# A helical minibinder against a ubiquitin-like domain

Our target is a ubiquitin-like domain-containing protein from Gemmatimonadota, possibly just one domain of it: MTAPTMPVRVMVSDAWDEVRFDVPPTTTLAEVKWRALAVTRVSGDPGGFVVKFRGAELADEALTLADAGVVPNGALIVLARRRRPVR

Our starting design is a minibinder of 63 residues: QDEPNDAGQSPEQMLAEFLDILLAIIEVLIEQGASRENLRRAARFAAKSEADFLRRVRRRLAQ

Structure prediction before any mutation:
Amino acid sequence: MTAPTMPVRVMVSDAWDEVRFDVPPTTTLAEVKWRALAVTRVSGDPGGFVVKFRGAELADEALTLADAGVVPNGALIVLARRRRPVR
Amino acid sequence: QDEPNDAGQSPEQMLAEFLDILLAIIEVLIEQGASRENLRRAARFAAKSEADFLRRVRRRLAQ
Repeated sequence: MTAPTMPVRVMVSDAWDEVRFDVPPTTTLAEVKWRALAVTRVSGDPGGFVVKFRGAELADEALTLADAGVVPNGALIVLARRRRPVR
Repeated sequence: QDEPNDAGQSPEQMLAEFLDILLAIIEVLIEQGASRENLRRAARFAAKSEADFLRRVRRRLAQ
């Protein structure tokens, strides 16, 4: 059984890549983030990355896309929270 | 009329989205350095993002 889906676009800045998903609006920001990082093969703990939408960080990643106000074909940005450690 | 649907987004919101993408590109360049390869990647992605932005805005304003 398939739920209705909405298209979203996710730029993974550290991968220089954009991925596109069709997911239910009930999908959380956290899930979208880790899926985007996984598909682009960006290593690191997902907690080290932030999600931005329309210029603002969406800090409560337990929110769904709908609750966060993400619209169909909305562009999310996933980027490292701070400079990566030099090691 | 296209898929995906841009309903609920104004041209101003589309611009803000594009500018946010550009800022993210700049942050990565500062963090990783503006090597030739990184500048090429940044320019290519910025050009793609601009093209997407212009297409969406033109479509919206043609309504």

Let's get to know the site. The target's strands present hydrophobic Met11, Trp16 and Ile77 beside charged Arg9, Asp17 and Glu18, while its loops contribute Arg54, Val71 and Asn73. The binder meets this surface with two helices and an N-terminal loop.

All structures and binding effects here are computed, not measured, and may be mistaken. We compare each mutant with the baseline, the best design up to that point.

## Around the target's Arg54

We begin in the binder's first helix with Ala16 to Ile. The alanine makes no lasting contact with the target. With this substitution introduced, predicted affinity rises, and the mutant becomes our baseline. Ile16 rests against the target's Arg54, as binder Glu17 now does, and binder Asp52 pairs with target Arg9. Arginine has a hydrocarbon stem beneath its charge, which the larger isoleucine probably helps cover.

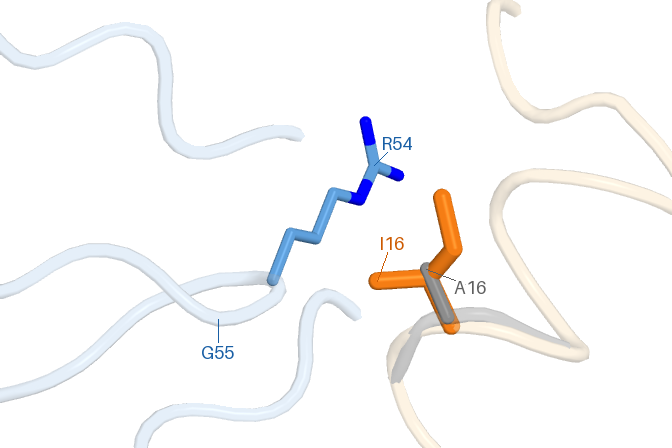
Ala16 to Ile near target Arg54 and Gly55, with the old side chain gray, the new one orange and target residues blue. Only one of the repeated predictions is pictured each time, with dashes for its possible hydrogen bonds; the text follows the consensus of the predictions, so the two can differ.

Next come Ala7 to Gly and Gln9 to Gly, in the binder's loop. Ala7 grazes target Val71; Gln9 lies against that valine and hydrogen-bonds to the target's Arg54 and Pro72 backbone. Under these substitutions, computed affinity goes down, so we discard them. Gly7 gains a backbone hydrogen bond to Arg54, but Gly9 hardly reaches it, and binder Asp6 loses its bond to target Asn73. Lost contacts and a floppier loop could both contribute.

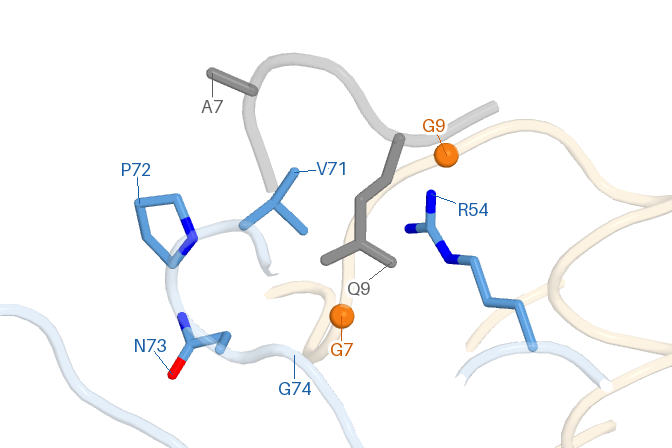
Ala7 to Gly and Gln9 to Gly beside target Arg54, Val71, Pro72 and Asn73.

## Across the face, between Trp16 and Arg54

Now consider Ala24 to Ser and Val28 to Asn in the first helix. Ala24 touches target Ile77, and Val28 touches target Ser13 and Trp16. This mutant's predicted binding parallels the baseline, which stays. Both new residues keep those contacts, and Asn28 adds a hydrogen bond to the Ser13 backbone. That bond may only repay the cost of taking polar groups out of water.

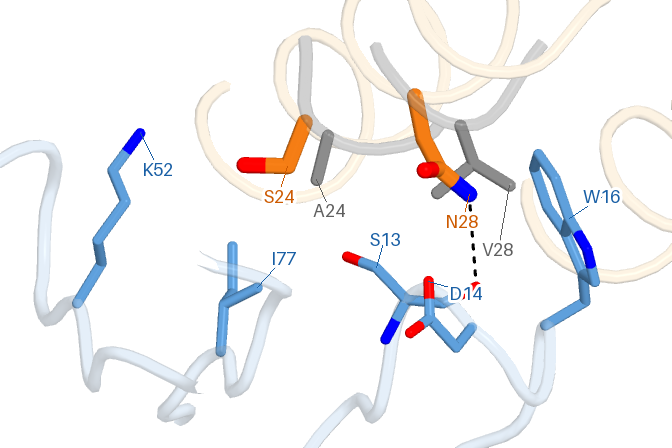
Ala24 to Ser and Val28 to Asn with target Ser13, Trp16 and Ile77.

Asp2 to Pro changes a binder loop residue with no stable target contact, while Arg41 to Met changes a second-helix residue lying on target Trp16. With both introduced, modelled affinity rises, and we carry them forward. Pro2 remains unengaged, Met41 still meets Trp16, and binder Glu27 picks up target Leu79. Methionine may suit the aromatic ring better, or proline may steady the loop; we cannot separate them.

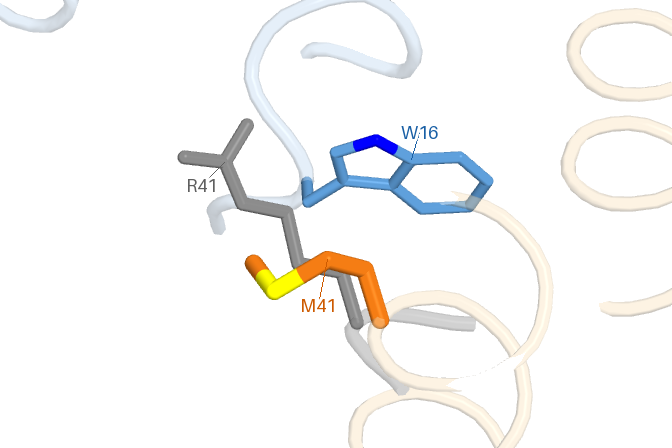
Arg41 to Met beside target Trp16.

Back in the first helix, we try Ile16 to Arg, replacing a residue that leans on target Arg54. Under this substitution, expected affinity goes down, and isoleucine stays. Arg16 only brushes Arg54. Neighbouring contacts rearrange, with salt bridges changing partners and binder Ile21 leaving target Met11. Repulsion between the two arginines is a plausible cause.

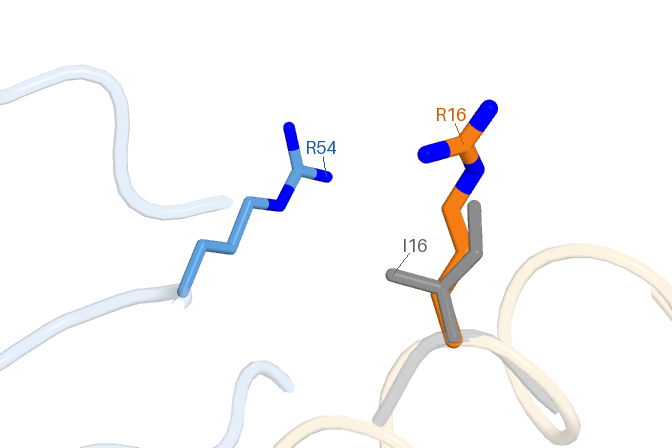
Ile16 to Arg near target Arg54, with the old binder laid onto the new pose.

What about Ile25 to Phe? The binder's isoleucine sits against target Trp16. This mutant is predicted to underperform the baseline, so we drop it. Phe25 touches the same tryptophan, and the contacts don't explain the loss. Perhaps the rigid ring fits the space less comfortably.

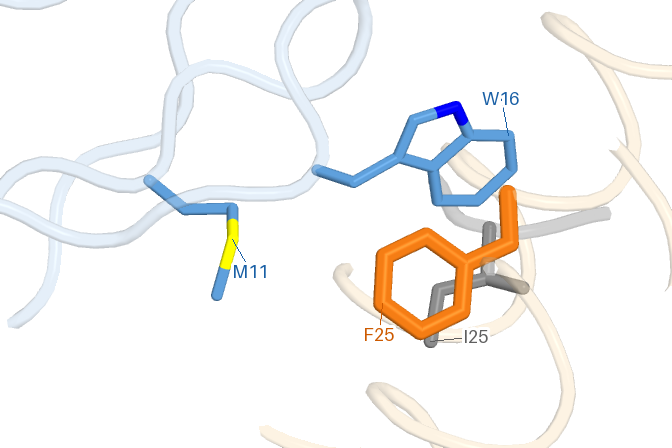
Ile25 to Phe with target Met11 and Trp16.

The next mutant combines Ala7 to Glu with Ile21 to Gln. In this baseline, Ala7 has no persistent partner, while Ile21, in the first helix, contacts target Met11 and Ile77. With the pair introduced, predicted affinity rises, and we adopt both. Glu7 stays free, Gln21 keeps both contacts, and binder Asn38 now reaches target Trp16. Glutamine may offer enough hydrocarbon for packing, plus a tip suited to the charged surroundings, though neither substitution is tested alone.

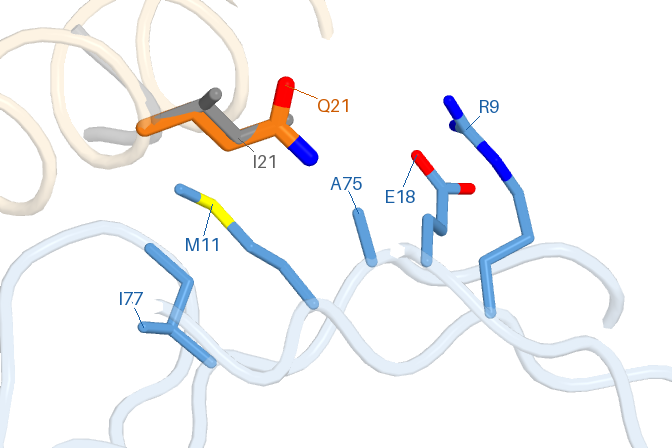
Ile21 to Gln among target Arg9, Met11, Glu18 and Ile77.

## The target's Trp16 and its neighbours

Now we change both helices, with Leu29 to Glu and Phe45 to Trp. Leu29 touches target Trp16, and Phe45 spans target Met11, Trp16, Asp17 and Glu18. Under these substitutions, computed affinity goes down sharply, and we keep neither. Glu29 scarcely reaches Trp16. Trp45 hydrogen-bonds to the Trp16 backbone but leaves Met11, and binder Ala24, Gln32 and Asn38 also lose contacts. A charge in a hydrophobic patch and a bulkier ring could each disturb the fit.

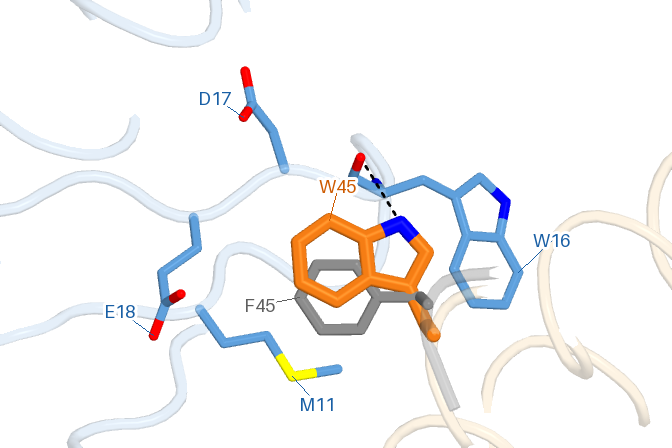
Phe45 to Trp with target Met11, Trp16, Asp17 and Glu18.

Here are three together: Ile25 to Val, Ala42 to Leu and Arg56 to Gly. Ile25 and Ala42 both touch target Trp16. Arg56, in the second helix, hydrogen-bonds to the target's Asn73 backbone and sits near its similarly charged Arg9. This mutant's predicted binding falls far short of the baseline, which stands. Val25 and Leu42 still meet Trp16, and some new contacts form, but Gly56 is disengaged and binder Pro4 and Asp6 let go of Asn73. Losing that anchor, crowding Trp16 or weakening the helix with glycine might each be responsible.

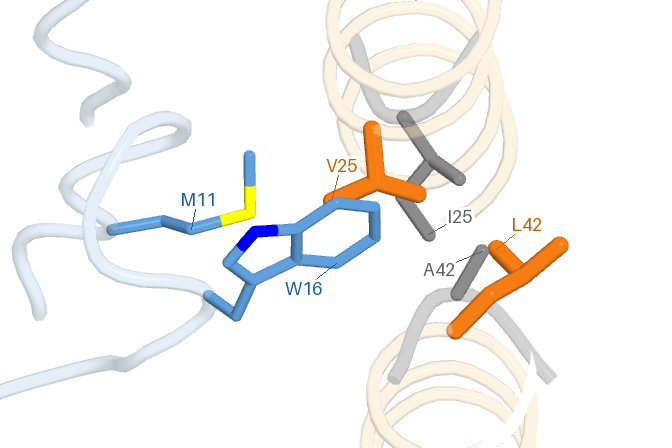
Ile25 to Val and Ala42 to Leu beside target Met11 and Trp16.

Then we have Ala24 to Asn with Met41 to Trp. Ala24 nestles against target Met11 and Ile77, and Met41 against target Trp16. With these introduced, modelled affinity falls, so we set them aside. Asn24 leaves Met11 and hydrogen-bonds to the backbone of target Ala75 and Leu76, while Trp41 stays on Trp16. The whole binder shifts, and its Pro4 and Gln9 lose contacts. Either larger side chain may be pushing it out of position.

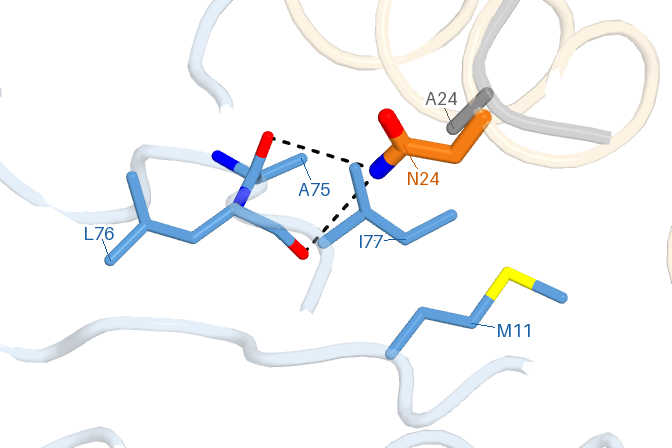
Ala24 to Asn near target Met11, Ala75, Leu76 and Ile77, with the old binder laid onto the new pose.

## Along the binder's first helix

Take Gln13 to Thr, Val28 to Ala and Glu31 to Asp. On the target, Gln13 touches Arg54, Val28 touches Ser13 and Trp16, and Glu31 forms a salt bridge with Arg83. Under this trio, predicted affinity goes up, giving us a new baseline. Thr13 and Ala28 retain their partners, but Asp31 loses the bridge. Binder Gln21 gains a hydrogen bond to target Glu18, while binder Ile25 leaves Trp16. Smaller side chains may let the helix settle better, though no single one can take the credit.

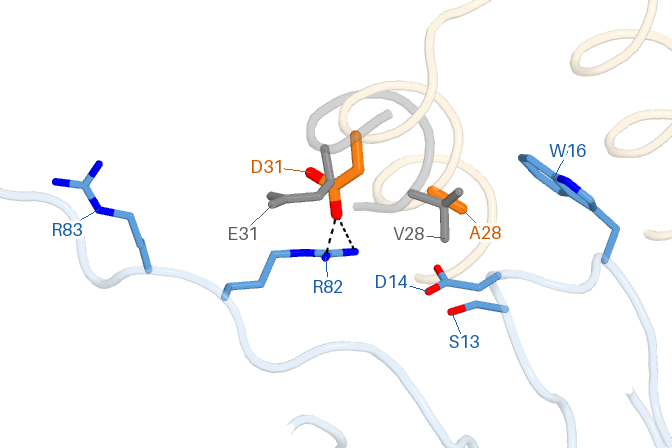
Val28 to Ala and Glu31 to Asp with target Ser13, Trp16, Arg82 and Arg83.

Next is Glu27 to Gln, where the binder's glutamate forms a salt bridge with target Arg82. The mutant's computed binding roughly matches the baseline, and we retain glutamate. Gln27 only skims Arg82, suggesting that the bridge contributes little overall, perhaps because water competes for both charges.

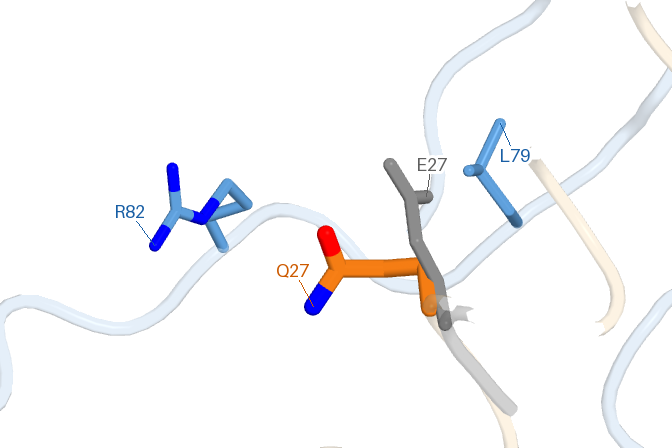
Glu27 to Gln near target Leu79 and Arg82.

Now we pair Glu27 to Met with Asp6 to Asn. Glu27 has that same bridge, and Asp6 hydrogen-bonds from the binder's loop to target Asn73. With both introduced, expected affinity falls steeply, and we reject them. Met27 lies against target Arg82, Asn6 loses its hold, and binder Gln9 no longer bonds to target Arg54. Since glutamine gives up the bridge at little cost, suspicion falls on the loop, although methionine may share the blame.

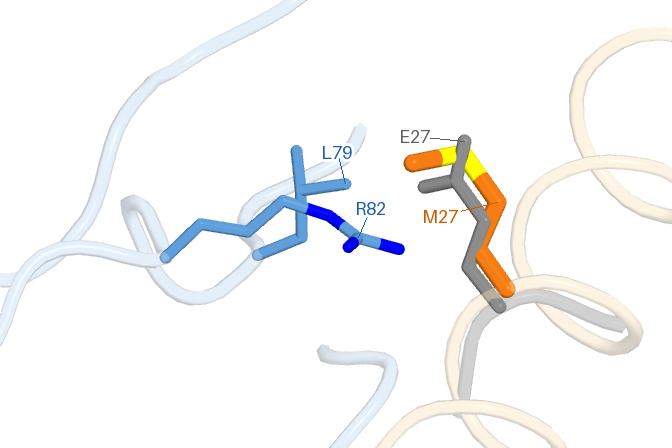
Glu27 to Met near target Leu79 and Arg82.

## The target's Asp17, Glu18 and Arg54

Consider Glu12 to Ala with Phe45 to Leu. Glu12, in the first helix, has no regular target partner; Phe45 covers target Met11, Trp16, Asp17 and Glu18. Under these substitutions, predicted affinity holds steady, and the baseline is unchanged. Leu45 keeps all but Glu18, which binder Gln21 also releases, and binder Ile25 replaces Ala24 against Met11. Leucine apparently supplies enough hydrophobic surface without a ring.

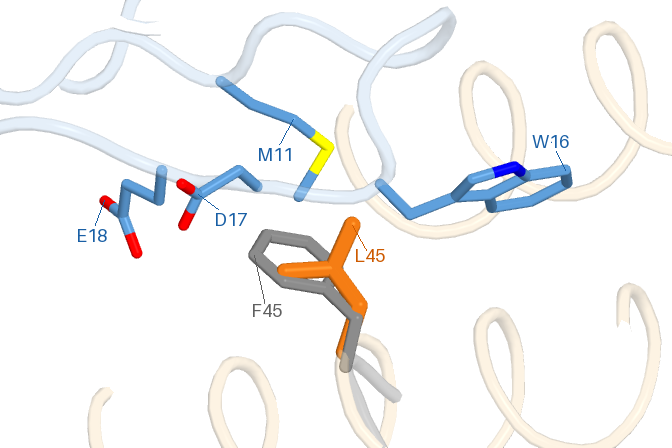
Phe45 to Leu with target Met11, Trp16, Asp17 and Glu18.

Glu17 to Asp shortens a binder side chain that touches target Ala75 and both rests on and forms a salt bridge with target Arg54. This mutant's modelled binding underperforms the baseline, so glutamate stays. The aspartate preserves the bridge and the Ala75 contact, but binder Asp20 takes over the packing against Arg54. Glutamate's extra reach seems to matter even when the charge is unchanged.

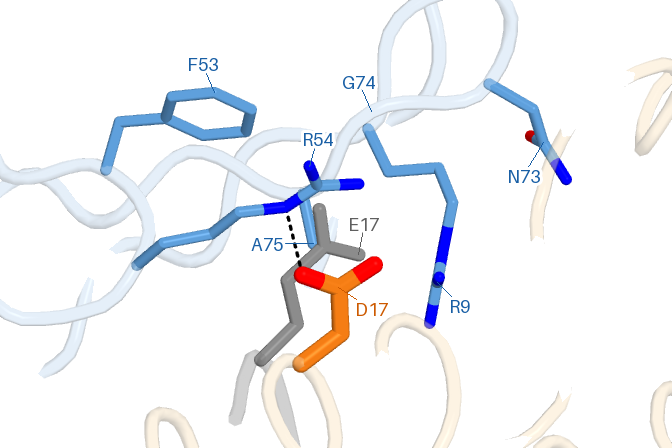
Glu17 to Asp among target Arg9, Arg54 and Ala75.

In the second helix, we try Ala42 to Gly, Phe45 to Leu and Lys48 to Arg. Ala42 touches target Trp16, Phe45 covers the patch from target Met11 to Glu18, and Lys48 pairs with Glu18. With all three introduced, predicted affinity holds about steady, and we keep the baseline. Gly42 makes only glancing contact with Trp16, and Leu45 again leaves Glu18. Arg48 bridges to target Asp17 and hydrogen-bonds to the Glu18 backbone, possibly offsetting the reduced packing.

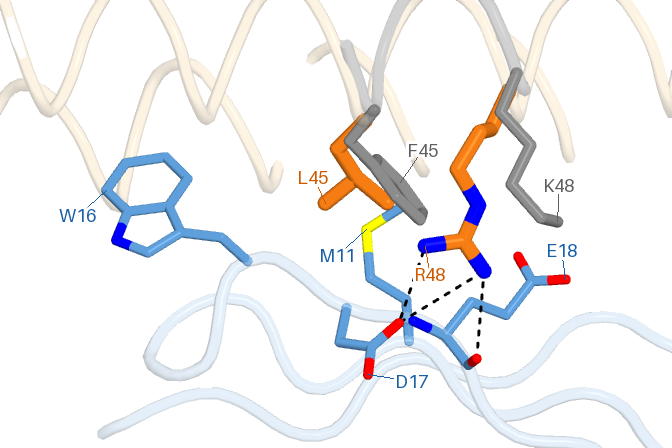
Phe45 to Leu and Lys48 to Arg with target Met11, Trp16, Asp17 and Glu18.

## The whole interface

Our best design carries Asp2 to Pro, Ala7 to Glu, Gln13 to Thr, Ala16 to Ile, Ile21 to Gln, Val28 to Ala, Glu31 to Asp and Arg41 to Met. It is predicted to bind far better than the start, with a confidently modelled interface.

Here is its sequence: QPEPNDEGQSPETMLIEFLDQLLAIIEALIDQGASRENLRMAARFAAKSEADFLRRVRRRLAQ

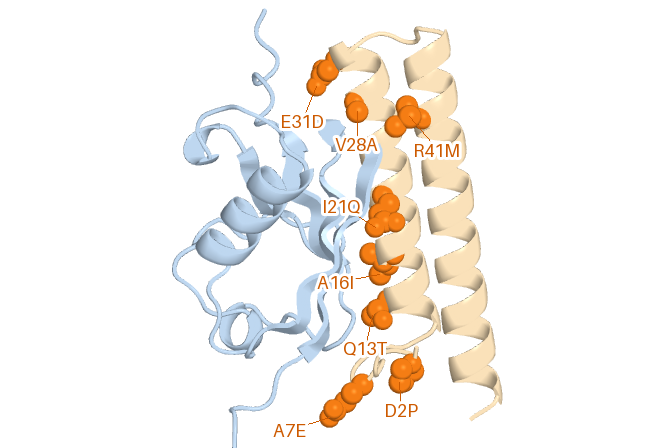
The final complex, with the target pale blue, the binder pale orange and side chains that differ from the start as orange spheres.

So what does this target want? At its Arg54, the predictions favor hydrophobic Ile16 and the long acidic Glu17 on the binder, both supported by single substitutions. Around its Met11, Trp16 and Ile77, they favor moderate hydrophobic bulk from the binder's Ile25, Leu29, Met41 and Phe45 or Leu45, alongside Gln21 and small residues at 24, 28 and 42. Most of that evidence comes from combined substitutions, so hold it more loosely.

With the same caution, the predictions favor keeping binder Asp6, Gln9 and Arg56 bonded to the target's loops, and they accept either lysine or arginine at binder position 48. They argue against arginine at binder position 16, a shorter acid at 17, larger aromatic rings around the target's Trp16, and glycines in the binder's anchoring loop.